The target was acetolactate synthase.

Target sequence: MEWKFQLTAAARPRVLSRVMQLFDQQSLNVRSLVFTQTAEVIVIQALVEVEAALAQRLQAKLYRQIDLREVMLTACEERLSGIIEEKVMP

Starting nanobody binder, numbered sequentially along its chain: QVQLQESGGGLVQAGGSLRLSCAASGRTDGIVVMAWFRQTPGKEREFVAAIFWRSGSTLYADSVKGRLTISRGNAKNTVSLQMNVLKPDDTAVYYCAALAWEGGGIDLYWGQGTQVTVSS

All structures here were computed rather than measured, and the binding outcomes are predictions drawn from those modeled complexes.

The first variant changed the binder's CDR3 loop with W101Y and G104V and was predicted to be harmful. W101 had rested against target Q6, V34, V43 and Q45, while G104 grazed target V34. The variant could not be placed reliably on the target, so the cost of shrinking the ring could not be separated from that of replacing a flexible glycine. The starting design remained the reference, the design on which further edits were made and judged.

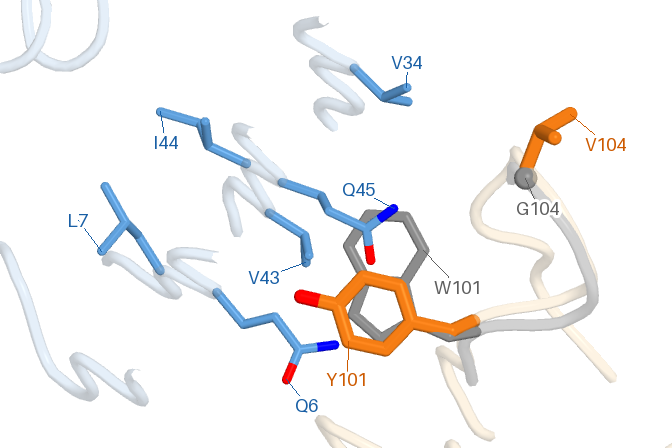
W101Y and G104V near target Q6, V34, V43 and Q45, with old side chains in gray, new ones in orange and target residues in blue. Dashes in these pictures mark polar contacts in a single prediction; the discussion ignores those that don't recur across predictions.

Two CDR2 edits, R54F and L59F, were predicted to be very harmful. R54 had made a backbone hydrogen bond to target E70 and lain against E70 and M72, and L59 had touched target A10 and E40. No dependable binding pose emerged. Rigid rings may have fitted poorly where more adaptable side chains had been.

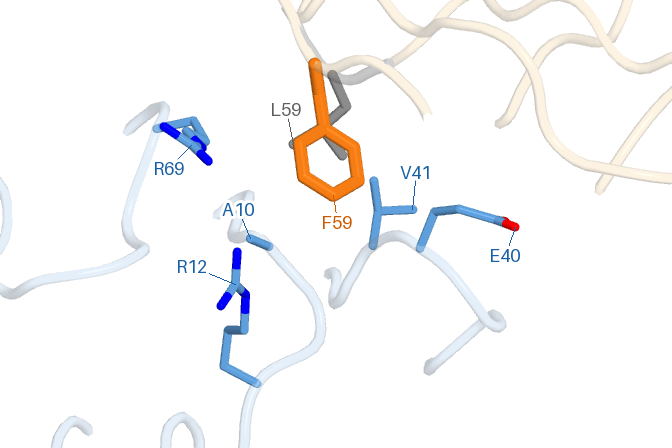
L59F beside target A10, E40 and R69.

The prediction for S57D with W101F was helpful, and this variant became the reference. In CDR2, D57 stayed against target R69 but lost the serine's hydrogen bond. In CDR3, the smaller F101 kept only target Q45 from the tryptophan's contacts, while binder I106 gained target V34. A negative charge near an arginine was a plausible benefit, although no salt bridge appeared and neither edit was tested alone.

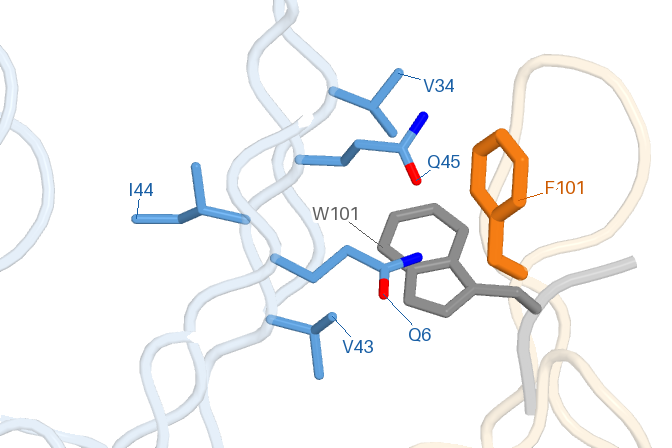
W101F among target Q6, V34, V43 and Q45.

Combining F52L, R54Y and I106L was predicted to do severe harm. The ring of F52 in CDR2 had spanned target T8, A9, V41, R69 and E70. Nearby, R54 had met target E70 and M72, while I106 covered target V34, T36 and V43. With all three changed, the binder's placement became uncertain. Leucine may have been unable to fill the broad space occupied by the ring.

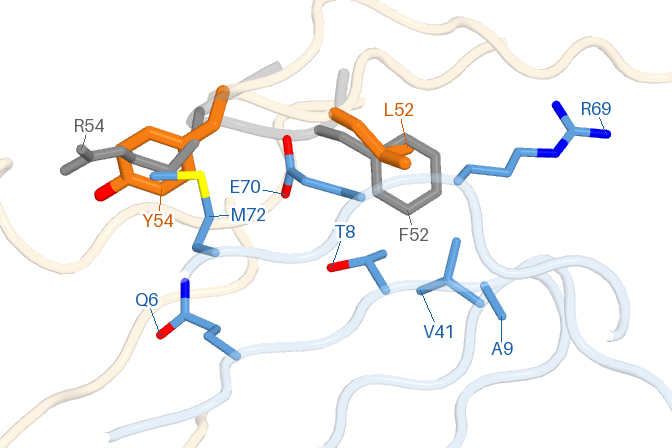
F52L and R54Y with target T8, V41, R69, E70 and M72.

V32T, W53Y and L59E together came out as harmful in the prediction. In CDR1, T32 exchanged valine's contact with target V43 for hydrogen bonds to target T8 and E70. Y53 kept the backbone bond to target E70, and E59 left target A10 to form salt bridges with R12 and R69. Binder D57 also bridged to target R69, but binder S55 lost a hydrogen bond and packing with target E70, and framework F37 lost target E40. Polar groups must shed water to pair up, which may be why the new bonds did not repay the losses.

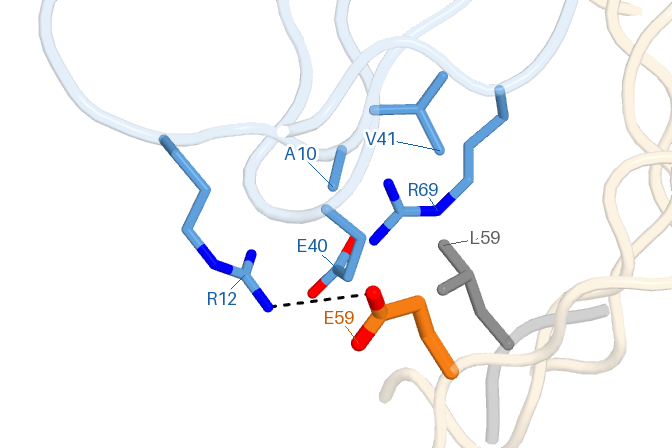
L59E near target A10, R12 and R69.

A variant carrying G56E, G104D and D107N was predicted to be helpful and took over as the reference. Neither E56 in CDR2 nor N107 in CDR3 held a lasting contact, and D104 only skimmed target V34 and Q45. Binder F101 did gain target I44. The contacts offered little explanation, though replacing two glycines might have steadied the loops.

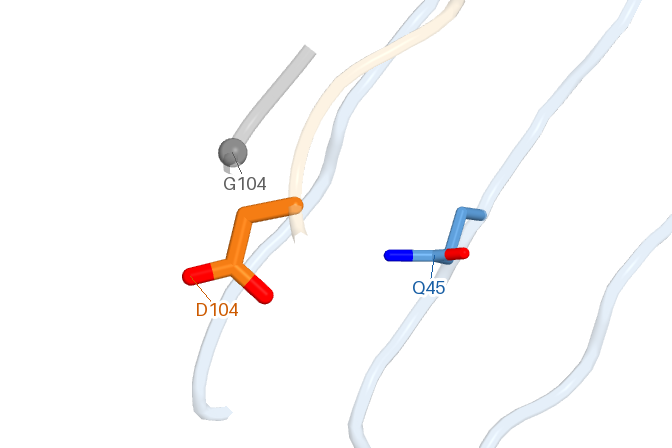
G104D next to target Q45.

V32M, F52I and I106W were predicted to be strongly harmful. In the reference, V32 touched target T8 and V43, close to the surfaces covered by binder F52 and I106. The variant had no trustworthy pose. Enlarging two side chains while removing the ring at 52 could have spoiled the fit against the target's strands.

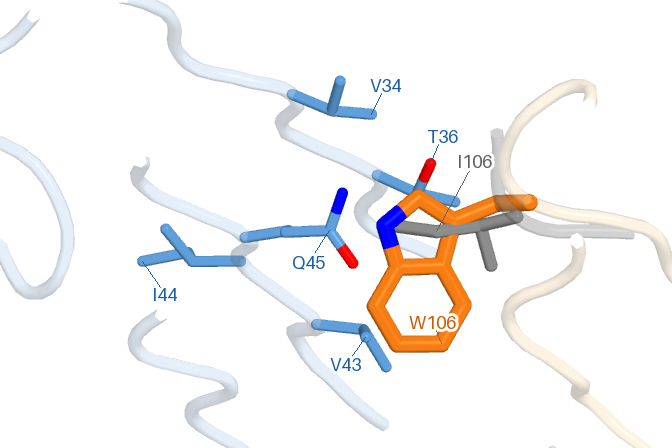
I106W near target V34, T36 and V43, with the variant laid onto the earlier design's pose.

The CDR3 pair D104L and I106L was harmful by prediction. L104 only brushed target V34, and L106 kept target T36 and V43 but lost V34. Binder V32 also parted from target T8, and binder F101 from target I44. Leucine matches isoleucine in size but branches farther from the backbone, so shape may have mattered at 106. The leucine at 104, meanwhile, added greasy surface with little to bury it against.

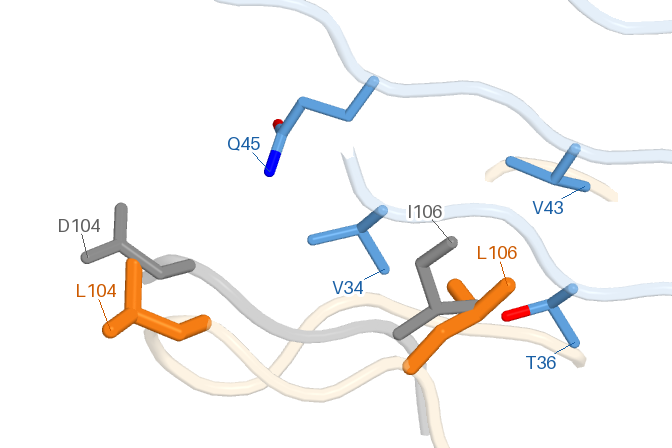
I106L and D104L facing target V34, T36, V43 and Q45.

Considerable harm was predicted for T58E, D104L and I106Y. T58 in CDR2 had only glanced off target R69, and D104 was similarly peripheral, whereas I106 sat firmly on target V34, T36 and V43. No reliable complex was obtained. A bulky tyrosine on that compact patch was a reasonable suspect, but the other edits could have contributed.

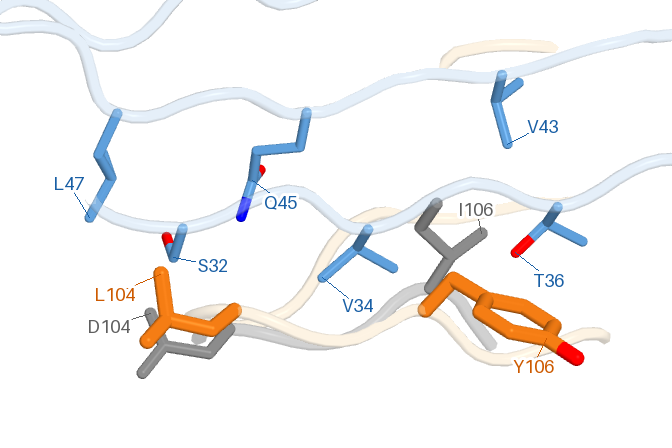
I106Y and D104L with target V34, T36, V43, Q45 and L47.

V33T with F52M was predicted to be very harmful. V33 in CDR1 had lightly touched target V41, which also supported the ring of binder F52, and the variant found no convincing position. Making one side chain more polar and its neighbor more flexible may have undermined their shared nonpolar contact.

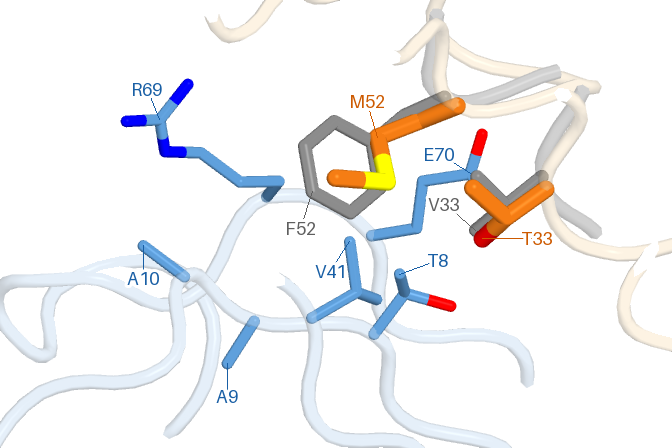
F52M and V33T around target T8, A9, V41 and R69.

The CDR2 edits F52L, R54I and L59Y were severely harmful in the prediction. They replaced the ring lying between target T8, V41 and R69, the arginine against target M72, and the leucine against target A10. The new pose was too uncertain to interpret. All three side chains could still offer nonpolar surface, suggesting that this loop needed particular shapes or charges as well.

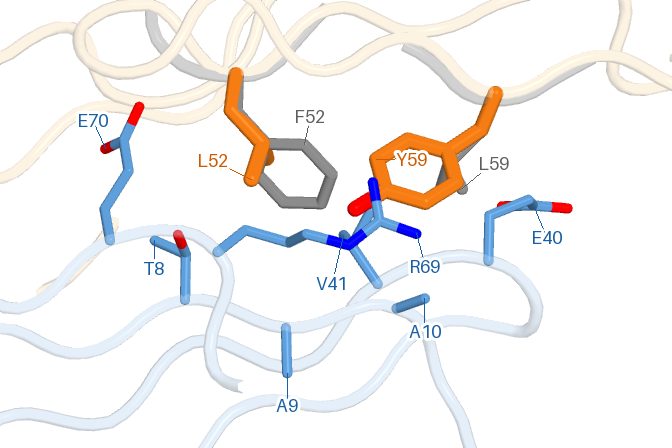
F52L and L59Y near target T8, A10, V41 and R69, with the variant laid onto the earlier design's pose.

Pairing V32N with D57G was predicted to be highly harmful. V32 had leaned on target T8 and V43, and D57 on target R69, but the new contacts could not be assigned. Asparagine brought a polar amide to a partly nonpolar site, and glycine removed a charge while freeing the backbone. Either could have unsettled the interface.

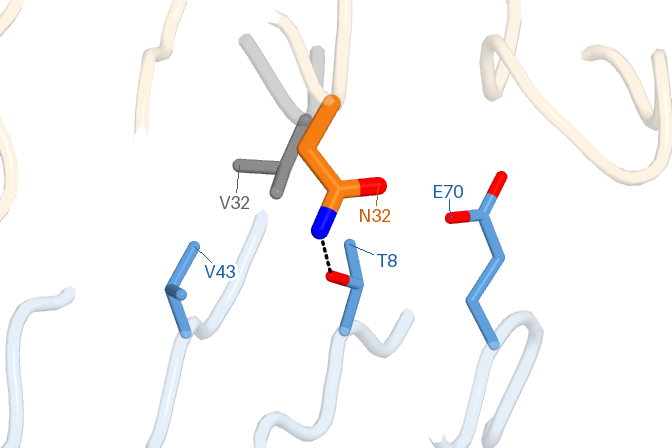
V32N beside target T8, V43 and E70.

D29S, F52Y and D57S were predicted to do great harm. D29 in CDR1 had no stable contact, and D57S restored the starting residue beside target R69. Suspicion therefore fell on Y52, whose added hydroxyl might not fit among target T8, A9, V41, R69 and E70. Without a credible pose or a single-edit variant, this remained an inference.

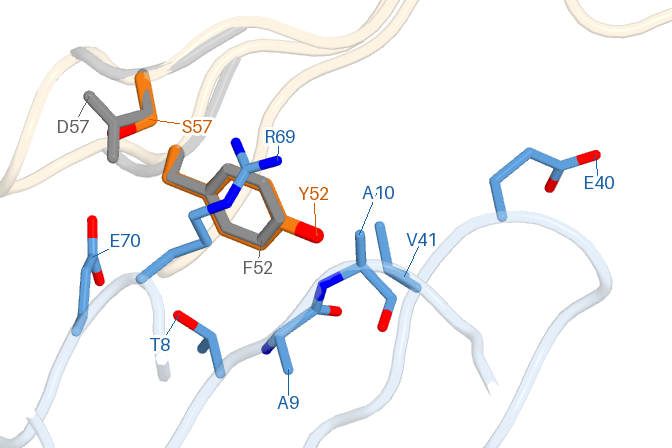
F52Y and D57S near target T8, A9, V41, R69 and E70, with the variant superimposed on the earlier design's pose.

For S55G, D104S and I106K, the predicted effect was very harmful. S55 in CDR2 had lain against target E70 and made a backbone hydrogen bond to it, while I106 had covered target V34, T36 and V43. The model could not settle on a complex. Lysine would be costly to bury against two valines, and glycine may have loosened CDR2.

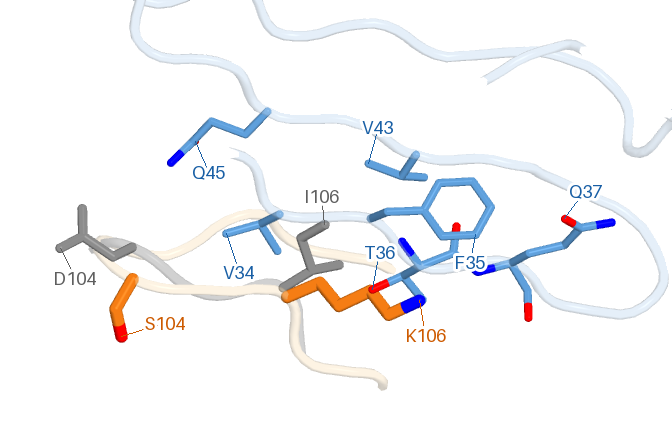
I106K and D104S by target V34, T36, V43 and Q45, with the variant laid onto the earlier design's pose.

R54E and D104L were predicted to be harmful. E54 kept the backbone bond to target E70 and touched both E70 and M72, while L104 made only light contact with target V34, Q45 and L47. Since the contacts survived, repulsion between binder E54 and target E70 was one possible cause. However, D104L had appeared only in losing variants and could have shared the blame.

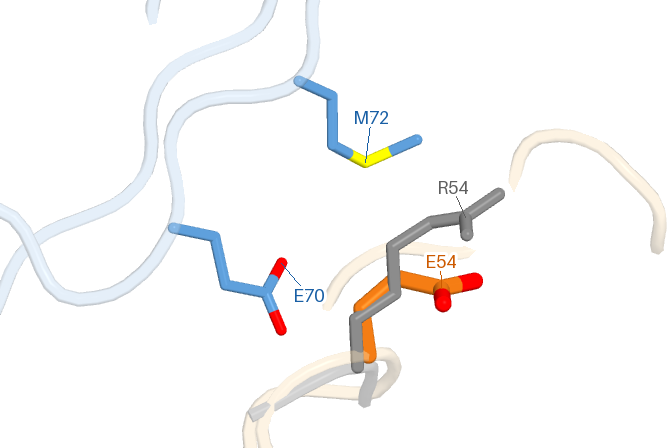
R54E alongside target E70 and M72.

The neighboring CDR1 edits V32A and V33I were predicted to be helpful, giving a new reference. A32 gave up valine's packing on target T8 and V43 and merely grazed T8 and E70. I33 reached target T8 and V41, where valine had hardly met V41. Moving nonpolar bulk one position along may have filled the space beside binder F52 better, even though binder F101 lost target I44.

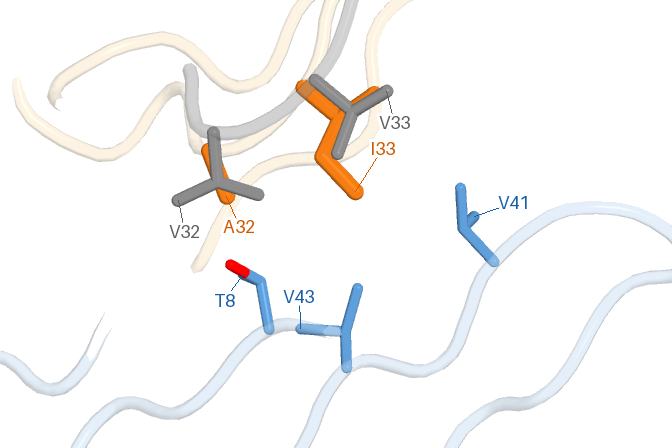
V32A and V33I against target T8, V41 and V43.

A32S, R54K and I106V were strongly harmful according to the prediction. S32 remained at the fringe, and K54 kept the backbone bond but lay against target E70 instead of M72. V106 retained target V43 while losing V34 and T36. Binder S55 also lost its packing on target E70, and new contacts from binder F101 to target T8 and binder D104 to target Q45 did not compensate. The shorter side chains at 54 and 106 may have preserved the chemistry without the necessary reach.

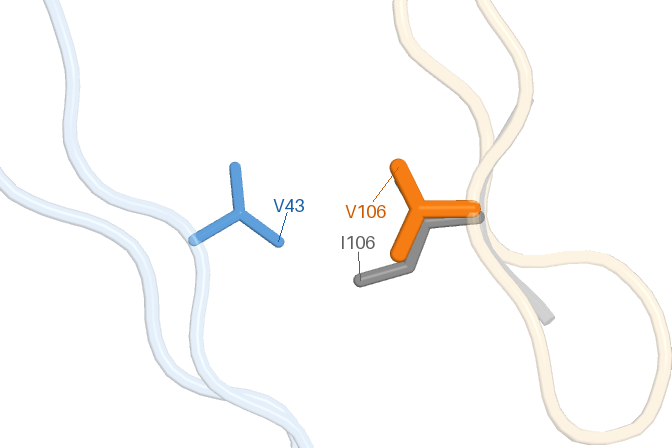
I106V at target V43, with the old binder laid onto the new pose.

D29S with L99F was predicted to be harmless but of no clear benefit, so the reference stayed as it was. Position 29 remained out of steady contact. In CDR3, F99 settled against target T38, V41 and V43, which leucine had only skimmed, while binder S55 lost its packing on target E70. The gain and loss may have offset each other.

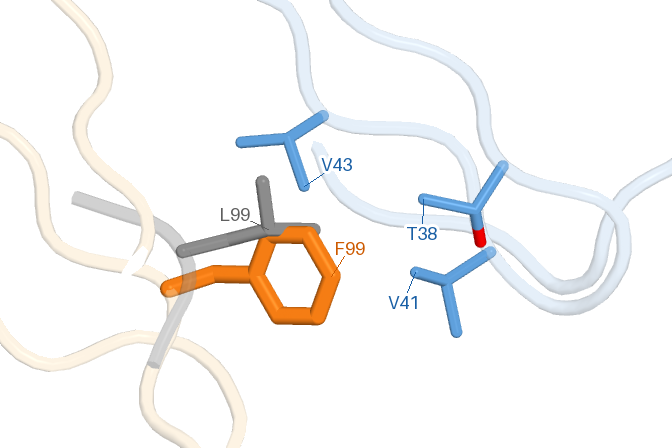
L99F over target T38, V41 and V43.

S55R, L99F and G105S were predicted to be helpful and were carried into the reference. R55 lost one of serine's hydrogen bonds to target E70 but kept the backbone bond and packing, and it extended to Y63 on a target helix. F99 again covered target T38, V41 and V43, S105 lightly touched target Q45, and binder F101 regained target I44. Arginine's length and positive charge could suit a site with an aromatic ring and an acid. The earlier neutral result with L99F suggested that S55R, G105S or the combination made the difference.

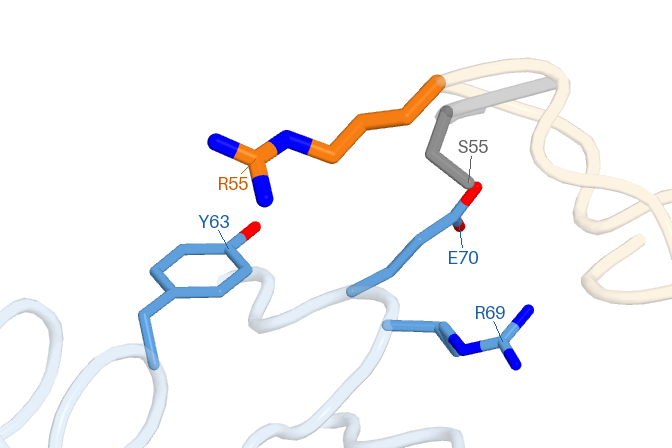
S55R with target Y63, R69 and E70.

This variant was the best overall, with a confidently modeled interface and far better predicted binding than the start. It carried V32A, V33I, S55R, G56E, S57D, L99F, W101F, G104D, G105S and D107N.

Final sequence: QVQLQESGGGLVQAGGSLRLSCAASGRTDGIAIMAWFRQTPGKEREFVAAIFWRREDTLYADSVKGRLTISRGNAKNTVSLQMNVLKPDDTAVYYCAAFAFEGDSINLYWGQGTQVTVSS

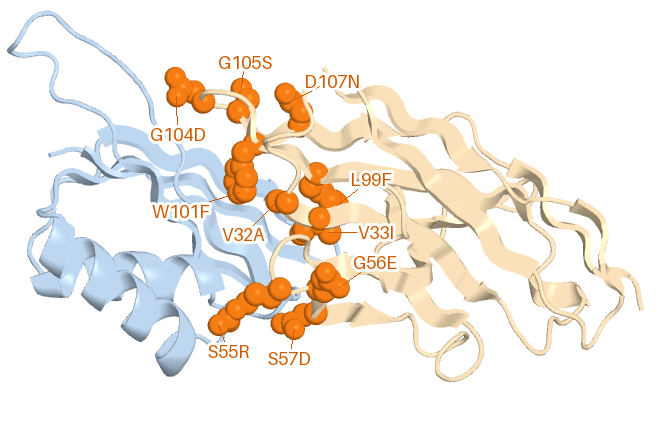
The whole final complex, with the target in pale blue, the binder in pale orange and side chains that differ from the start as orange spheres.

The predictions favored a binder that covered the target's strands with closely fitting nonpolar side chains and held target E70 through backbone hydrogen bonds from binder positions 53 to 55. In CDR2, they favored phenylalanine at 52, arginines at 54 and 55 reaching target M72 and Y63, aspartate at 57 beside target R69, and leucine at 59 on target A10. Framework F47 added a contact with target E40. In CDR1, the preferred pairing was a small alanine at 32 with isoleucine at 33 against target T8 and V41. In CDR3, the best design placed F99 on target T38, V41 and V43, F101 on target Q6 and V43 through Q45, and I106 on target V34, V43 and I44, with a backbone bond from G103 to target Q45.

The predictions disfavored every variant that replaced binder F52, R54, L59 or I106, even with a close chemical relative, as well as those with a polar residue at 32 or a greasy one at 104. Because edits always came in groups, these preferences were inferred from patterns. Together they favored preserving the shapes of those four side chains and extending the packing around them, while avoiding extra bulk or charge at 106 and new polar bonds gained at the expense of existing contacts.